A binder for this site has to satisfy two unlike surfaces at once. One is a helix face where basic side chains sit among acidic and polar ones; the other is a short strand and loop rich in tryptophan. Charge that suits the first may do little for the second. The target is a SinR family protein from Acinetobacter, and the sequence shown may be only one of its domains. The binder is a nanobody. Every structure and every effect on binding described here comes from a structure prediction model: a plausible estimate, not a measurement.

Target sequence: MMKRRYIICLQNLTEEHNNKLREFFKSNGLGWWHWVGDTWFVTDSSDKFSAGDIRNKVKEIVPGERFVVVEINEKSDTWAGVTTNDPEKKMFSWFKKVWKK

Starting nanobody sequence: QVQLQESGGGLVQAGGSLRLSCAASGSTISRYDMGWYRQAPGKQRELVAVIVGEGINYADSVKGRFTISRDNAKNTVYLQMDSLRPEDTAVYYCNATPKYGSSEEYWGQGTQVTVSS

Predicted complex (target, then binder):
Amino acid sequence: MMKRRYIICLQNLTEEHNNKLREFFKSNGLGWWHWVGDTWFVTDSSDKFSAGDIRNKVKEIVPGERFVVVEINEKSDTWAGVTTNDPEKKMFSWFKKVWKK
Amino acid sequence: QVQLQESGGGLVQAGGSLRLSCAASGSTISRYDMGWYRQAPGKQRELVAVIVGEGINYADSVKGRFTISRDNAKNTVYLQMDSLRPEDTAVYYCNATPKYGSSEEYWGQGTQVTVSS
Repeated sequence: MMKRRYIICLQNLTEEHNNKLREFFKSNGLGWWHWVGDTWFVTDSSDKFSAGDIRNKVKEIVPGERFVVVEINEKSDTWAGVTTNDPEKKMFSWFKKVWKK
Repeated sequence: QVQLQESGGGLVQAGGSLRLSCAASGSTISRYDMGWYRQAPGKQRELVAVIVGEGINYADSVKGRFTISRDNAKNTVYLQMDSLRPEDTAVYYCNATPKYGSSEEYWGQGTQVTVSS
């Protein structure tokens, strides 16, 4: 299986949030790296999770916060995010129109 | 850095109980999320139970029968195994993952549990 690699850009994390994120990662065999602020690098060696799957779970853990999940690999990338206070849906417009190119 | 040694395995009849212990040295278990995994012959190692912060998760196959606990003063993690079944036969491994930095895993050498019918 090919290892999938994600960057999760989060903010305003508490110790309880960090515990729940690690619980999700450990229970699902996901590797993680958390040295810089509230940003996590995550690996999935079992090819079980898309960026959207991770975004959905993280949304449950950290409700009401903005964040983005970005997948990086040799051939392609994917992303999924949650926004707040963005009624015109501008936060991810650049990702859809510019980043993927 | 942390070193883990399991004990308490053995042969037991179906319906019986065992208590596994995982003694840690070289570091305090309070710095780690602790867990138990198992590997039956010809199968991949699978999660049995984990303690992450105050949260505890069990594999569906052991819920209600197994209980994970920790004793920080003794630097030891336990797995109480009740209502044992032949399907629980495996080598049981203690696991530690740091709470901070990166998810480097530390493993014990394992203890055999054999459940006879």

Residues are numbered sequentially along each chain, not by an antibody scheme. In the starting model, binder CDR1 and CDR2 face the target's helix: D33 forms a salt bridge with R22, V50 packs against K26, V52 lies on N19, R22 and E23, and N57 hydrogen-bonds to E23 and S27. In CDR3, N95 and T97 hydrogen-bond to K26, K99 packs on R22, and G101, S102 and S103 run along the target's G31, W32, H34 and W35. This design is the first reference; each variant below is compared with the reference current at that point.

### Variant 1: V52→T/S103→A

This pair combines V52→T in CDR2 with S103→A in CDR3. Predicted affinity is much lower, and the reference stands. In the reference, V52 packs on target N19, R22 and E23, while S103 packs on G31 and W32, pairs with W32 through its backbone, and uses its side chain to bond to the W32 backbone. The variant has no reliable modelled pose, so its new contacts cannot be read. Alanine lacks the serine hydroxyl, which may contribute to the drop, but the two replacements are not separated.

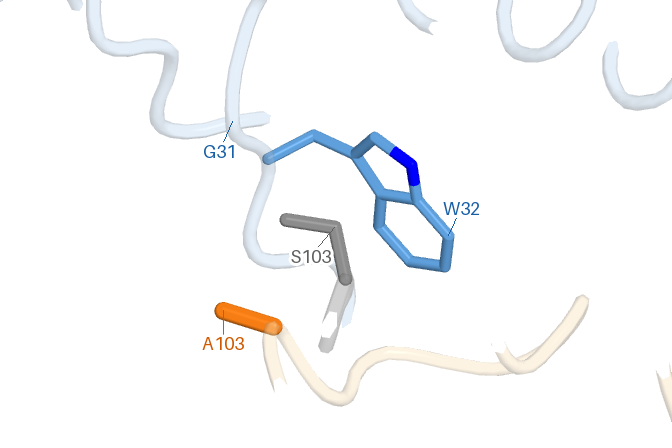
Close-up of S103→A laid onto the earlier design's pose, with the old side chain in gray, the new one in orange and target residues G31 and W32 in blue. Throughout, dashed lines are the polar contacts of just the one model drawn; the text follows the consensus of the predictions, so the two can differ.

### Variant 2: D33→H/Y100→K

Here D33→H in CDR1 joins Y100→K in CDR3. The calculation strongly disfavors the pair, and the reference is kept. D33 supplies the negative partner for target R22; Y100 makes only slight contact with E15 and W32. Again the model settles on no dependable pose. A plausible reading is electrostatic: histidine gives up the acid that faces R22, and lysine adds positive charge near an already basic surface. Which replacement costs more is unknown.

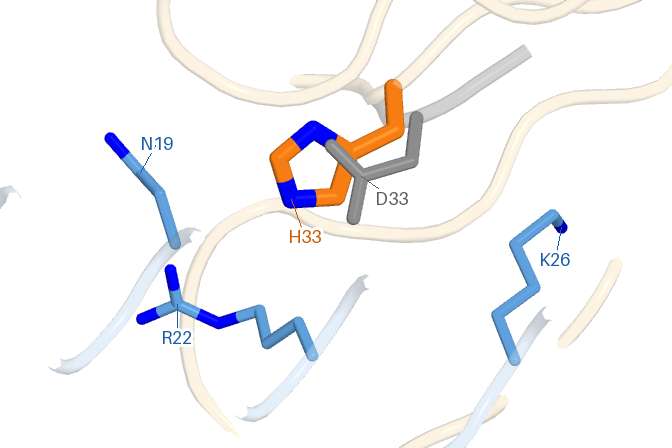
Close-up of D33→H with target residues N19, R22 and K26.

### Variant 3: G55→K/S103→G

The replacements are G55→K in CDR2 and S103→G in CDR3. Predicted affinity is lower, so the reference does not change. G55 has no lasting contact with the target, whereas S103 holds G31 and W32 as described above. The variant's pose is too uncertain to show where K55 goes. Glycine, like alanine, cannot supply the side-chain hydrogen bond to the W32 backbone, which is a likely but unproven part of the loss.

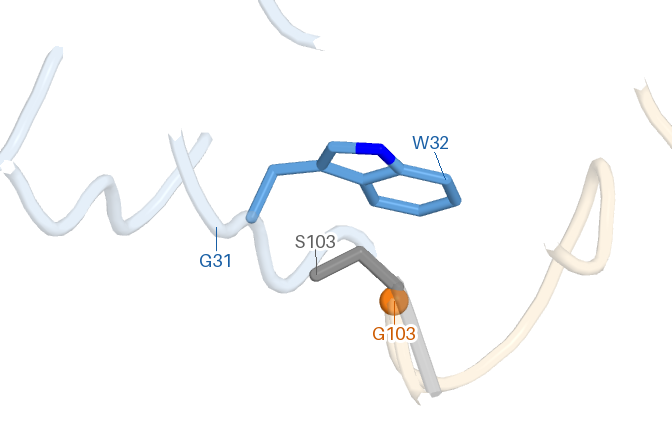
Close-up of S103→G laid onto the earlier design's pose, with target residues G31 and W32.

### Variant 4: G55→I/G101→F

Two glycines are replaced, G55→I in CDR2 and G101→F in CDR3. The pair is favored by the calculation and becomes the new reference. I55 now packs on target N19, K20 and E23, where glycine had no steady contact. F101 packs on W33, in place of the backbone pairing between G101 and H34. Nearby, D33 gains packing on R22 and T97 gains packing on W32, but S102 loses its bond to W35, S103 loses G31 and its backbone pairing with W32, and K99 sits close to the like-charged R22. The added nonpolar and aromatic surface probably outweighs these losses, though the two contributions cannot be divided.

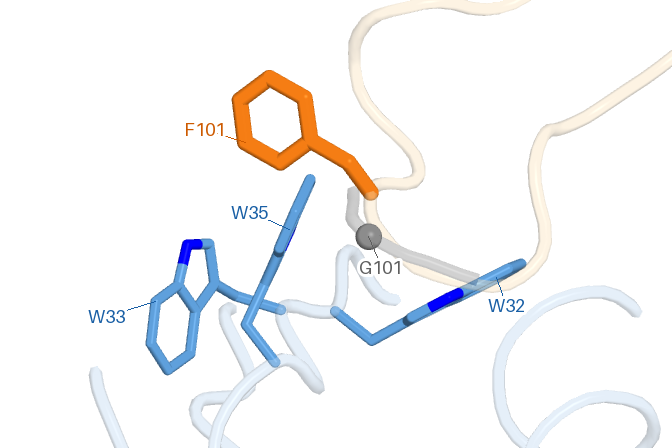
Close-up of G101→F, with the old binder laid onto the new pose and target residues W32, W33 and W35.

### Variant 5: V52→N/Y100→R

V52→N in CDR2 is combined with Y100→R in CDR3. Predicted affinity falls sharply, and the reference remains. In this reference V52 still packs on N19, R22 and E23, while Y100 pairs with H34 through its backbone and packs on W35. No confident placement emerges for either new residue. Asparagine is more polar than valine and arginine brings positive charge, so one or both may suit these places poorly.

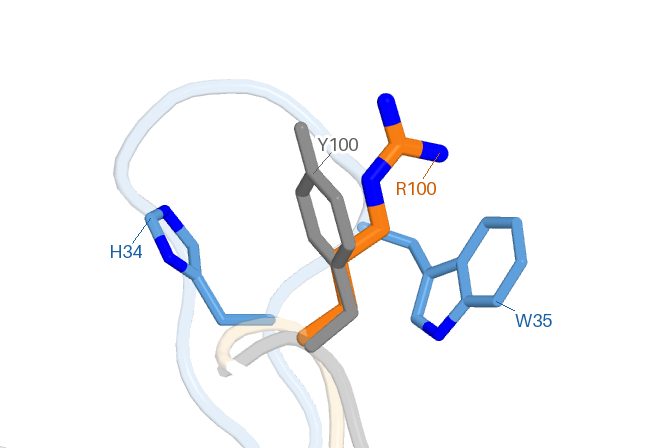
Close-up of Y100→R with target residues H34 and W35.

### Variant 6: V50→Q/I55→R

Both replacements lie in CDR2: V50→Q and I55→R. The calculation disfavors them by a wide margin, and the reference is retained. V50 packs on K26, and I55 covers N19, K20 and E23. The model offers no trustworthy pose for the variant. Both changes swap a nonpolar side chain for a polar or charged one, a likely common cause, but their separate effects stay hidden.

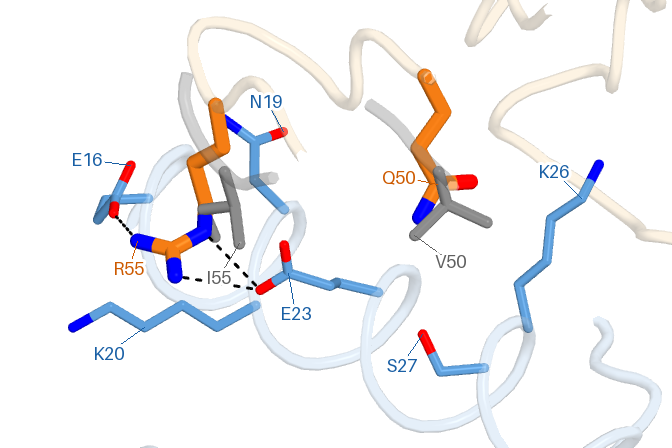
Close-up of V50→Q and I55→R with target residues E16, N19, K20, E23, K26 and S27.

### Variant 7: R31→D/P98→S/Y100→E

This variant carries R31→D in CDR1 with P98→S and Y100→E in CDR3. Predicted affinity is higher, and all three replacements pass into the reference. The contacts alone do not explain it. Residue 31 has no steady target contact before or after, residue 98 only grazes W32 in both forms, and E100 keeps the backbone pairing with H34 while giving up tyrosine's packing on W35. One possibility is that a more negative binder suits this basic site at longer range; the model does not show which replacement matters.

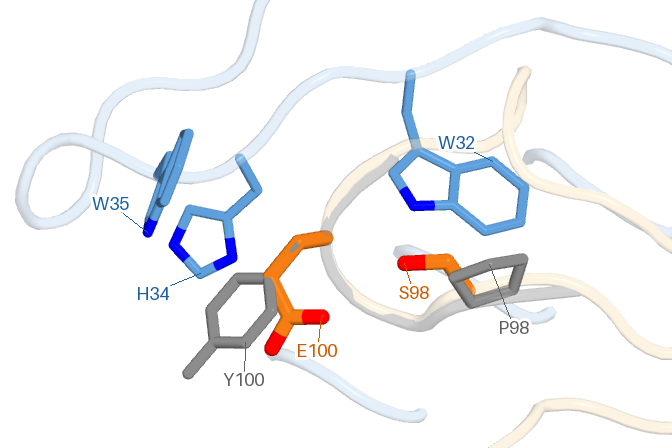
Close-up of P98→S and Y100→E with target residues W32, H34 and W35.

### Variant 8: G35→E/F101→W

G35→E, in CDR1, is paired with F101→W in CDR3. Predicted affinity is lower and the reference holds. E35 does gain a salt bridge and packing with K26, where G35 made only slight contact. However, W101 keeps W33 and loses W35, both of which F101 touches in the reference. Around them, D33 and V50 lose their packing on K26, and L47 trades S27 for K26. The larger side chains may disturb neighboring contacts enough to cancel the new charge pair.

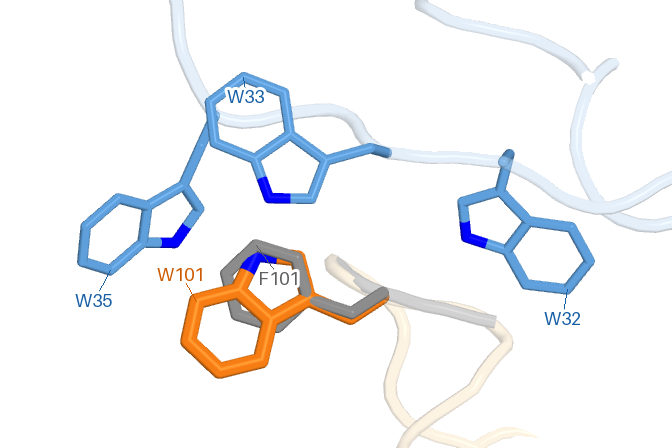
Close-up of F101→W with target residues W32, W33 and W35.

### Variant 9: F101→Y/S102→P

Two neighbors in CDR3 change, F101→Y and S102→P. Predicted affinity is far lower, leaving the reference as it was. In this reference S102 has the role S103 had at the start: it packs on G31 and W32, pairs with W32 through its backbone, and uses its side chain to bond to the W32 backbone. P102 retains only packing on W32, and Y101 keeps W35 but not W33. T97 also loses W32, K99 its backbone bond to W32, and E100 its pairing with H34. Proline's lack of a hydroxyl is one probable factor; the part played by tyrosine is not isolated.

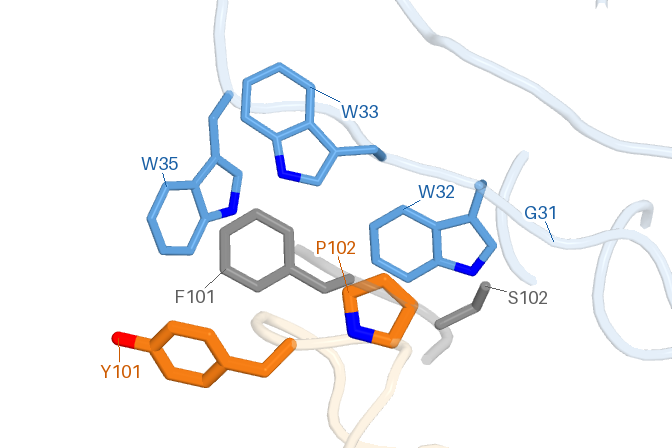
Close-up of F101→Y and S102→P with target residues G31, W32, W33 and W35.

### Variant 10: V50→H/G53→T

In CDR2, V50→H is made together with G53→T. The pair is heavily disfavored by the calculation and is not carried forward. On paper it gains contacts: H50 still packs on K26 and adds packing and a hydrogen bond to S27, and T53 bonds to N19, which G53 only brushed. Against this, D33 loses packing on R22 and K26, and L47 loses S27. These shifts do not fully account for so large a drop, though histidine's greater polarity may suit this spot less than valine.

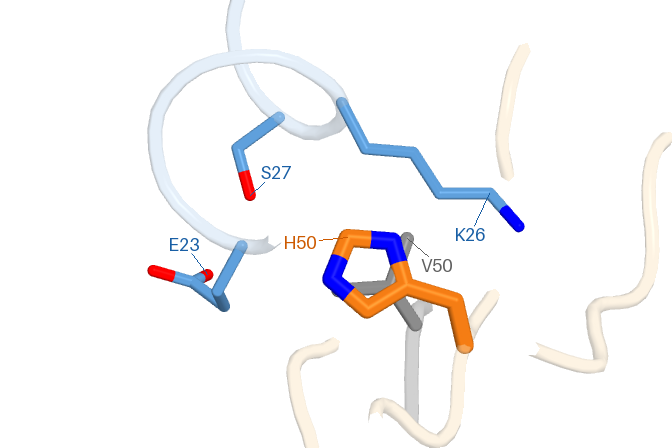
Close-up of V50→H with target residues E23, K26 and S27.

### Variant 11: V50→Y/E100→Y

Tyrosine enters twice, as V50→Y in CDR2 and E100→Y in CDR3. Predicted affinity is essentially unchanged, so the reference stays. Y50 packs on E23 and K26 and hydrogen-bonds to E23; Y100 keeps the backbone pairing with H34 and packs on W35. D33 again loses packing on R22 and K26, and L47 loses S27. Gains and losses may simply balance, and one replacement could be masking the other.

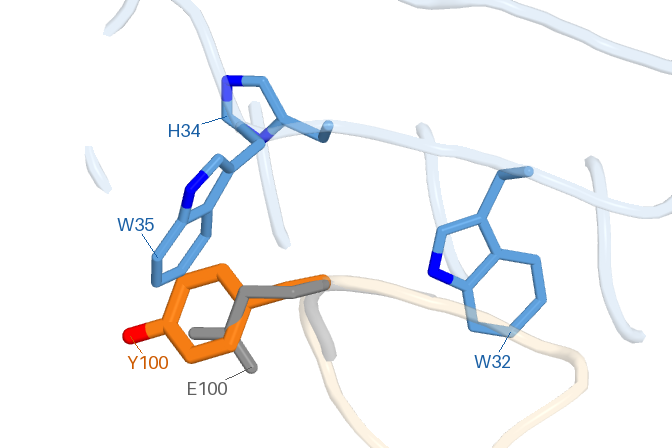
Close-up of E100→Y with target residues W32, H34 and W35.

### Variant 12: N95→L/T97→N

At the base of CDR3, N95→L is combined with T97→N. The calculation disfavors the pair, and the reference is unchanged. N95 hydrogen-bonds to K26, but L95 only skims it. N97 preserves the hydrogen bond that T97 makes to K26, yet loses the packing on W32. D33 and L47 also lose their packing on the helix. Leucine is nonpolar and cannot replace asparagine's bond to lysine, a reasonable partial explanation.

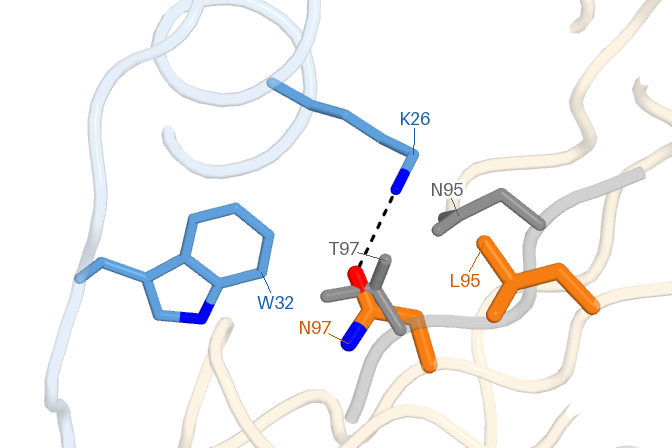
Close-up of N95→L and T97→N with target residues K26 and W32.

### Variant 13: I55→R/S102→G

I55→R in CDR2 is joined by S102→G in CDR3. Predicted affinity drops greatly, and the reference is kept. R55 forms salt bridges with E16 and E23 and still packs on N19, K20 and E23, but its positive charge lies near that of K20. G102 keeps the backbone pairing with W32 and loses the side-chain bond and the packing on G31 and W32. D33 and L47 lose helix packing too. The missing serine side chain probably hurts; the share due to arginine is unclear.

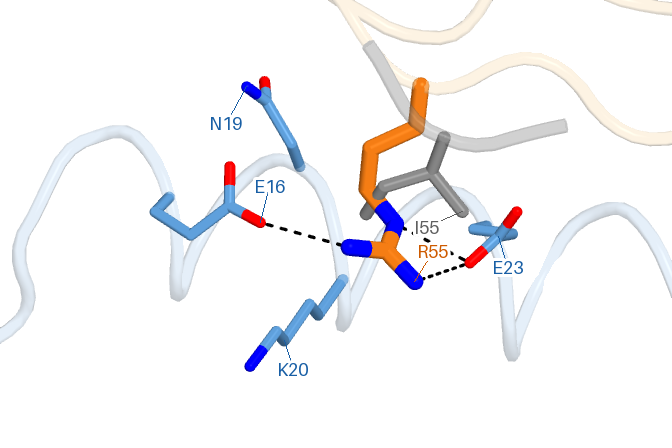
Close-up of I55→R with target residues E16, N19, K20 and E23.

### Variant 14: T28→S/E104→F

T28→S in CDR1 accompanies E104→F in CDR3. Predicted affinity is higher, and the variant becomes the reference. Neither position has a steady target contact before or after replacement, so the interface offers no explanation, and the gain cannot be assigned to either residue.

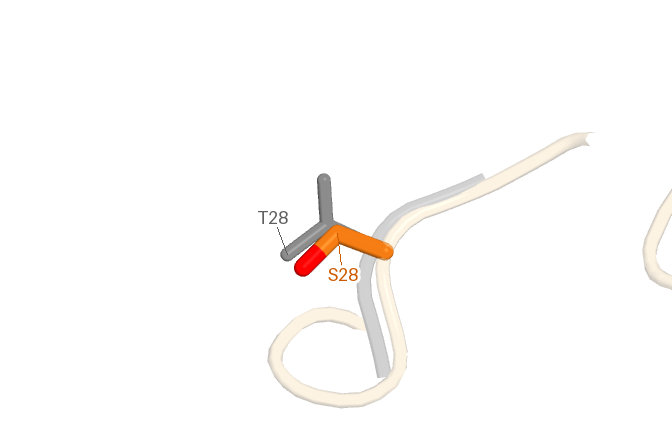
Close-up of T28→S, with no target residue close enough to be drawn.

### Variant 15: N57→T/N95→P

N57→T in CDR2 is tested with N95→P in CDR3. Predicted affinity is lower, and the reference survives. T57 keeps the hydrogen bond to E23 but not the packing on it. P95 loses the bond to K26 and makes no lasting contact. E105 gains a salt bridge with K26, while D33 loses its packing there. As with leucine, proline's side chain has no polar group to offer K26, which may be part of the cost.

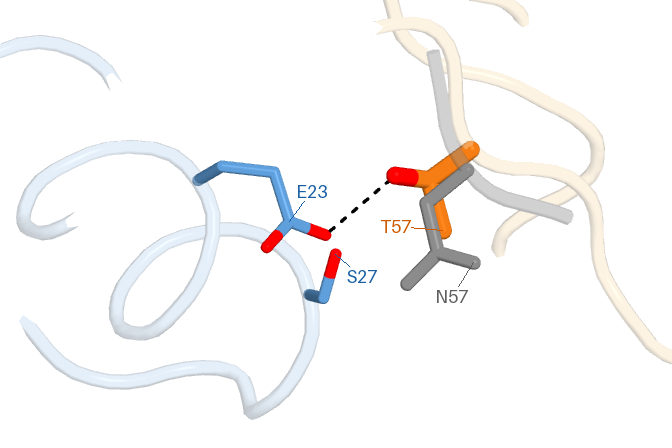
Close-up of N57→T with target residues E23 and S27.

### Variant 16: V52→I/G53→S/K99→E

This variant joins V52→I and G53→S in CDR2 with K99→E in CDR3. It is disfavored by the calculation, and the reference does not move. I52 packs on the same N19, R22 and E23 as valine, and S53 touches N19 as lightly as glycine. E99 keeps its packing on R22 and its backbone bond to W32, and turns a like-charge approach into a salt bridge. The listed contacts therefore give no reason for the loss.

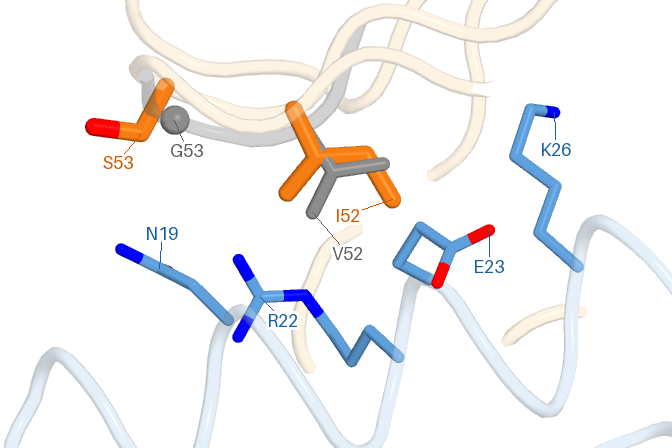
Close-up of V52→I and G53→S with target residues N19, R22, E23 and K26.

### The best design and what the site wants

The best design is the reference set by variant 14. It carries T28→S, R31→D, G55→I, P98→S, Y100→E, G101→F and E104→F, and its predicted affinity is far higher than that of the start.

Final nanobody sequence: QVQLQESGGGLVQAGGSLRLSCAASGSSISDYDMGWYRQAPGKQRELVAVIVGEIINYADSVKGRFTISRDNAKNTVYLQMDSLRPEDTAVYYCNATSKEFSSFEYWGQGTQVTVSS

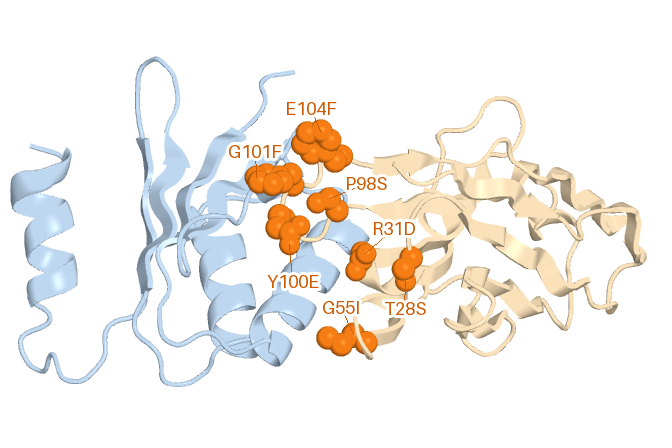
The whole final complex, with the target in pale blue, the binder in pale orange and the side chains that differ from the start as orange spheres.

On the helix side, the predictions favor an acid at binder position 33 facing R22 and K26, and compact nonpolar side chains at 50, 52 and 55. Polar replacements at 50 (glutamine, histidine) fare badly, whereas tyrosine there is tolerated alongside a second change. At 52, threonine, asparagine and even isoleucine all appear in losing combinations. At 55, isoleucine accompanies a gain and arginine two large losses. Asparagine at 57 and 95 and threonine at 97 suit polar contacts with E23 and K26.

On the tryptophan side, phenylalanine at 101 is the best aromatic tried against W33 and W35, and serine at 102 serves W32 through both backbone and side chain. Position 100 accepts glutamate or tyrosine, but lysine and arginine there accompany large losses.

The predictions advise against adding positive charge at 55 or 100, removing the serine that grips W32, and trusting a new salt bridge by itself: those gained at 35, 55, 99 and 105 all occur in disfavored variants. Because every variant combines replacements, these preferences are inferences about positions, not isolated effects.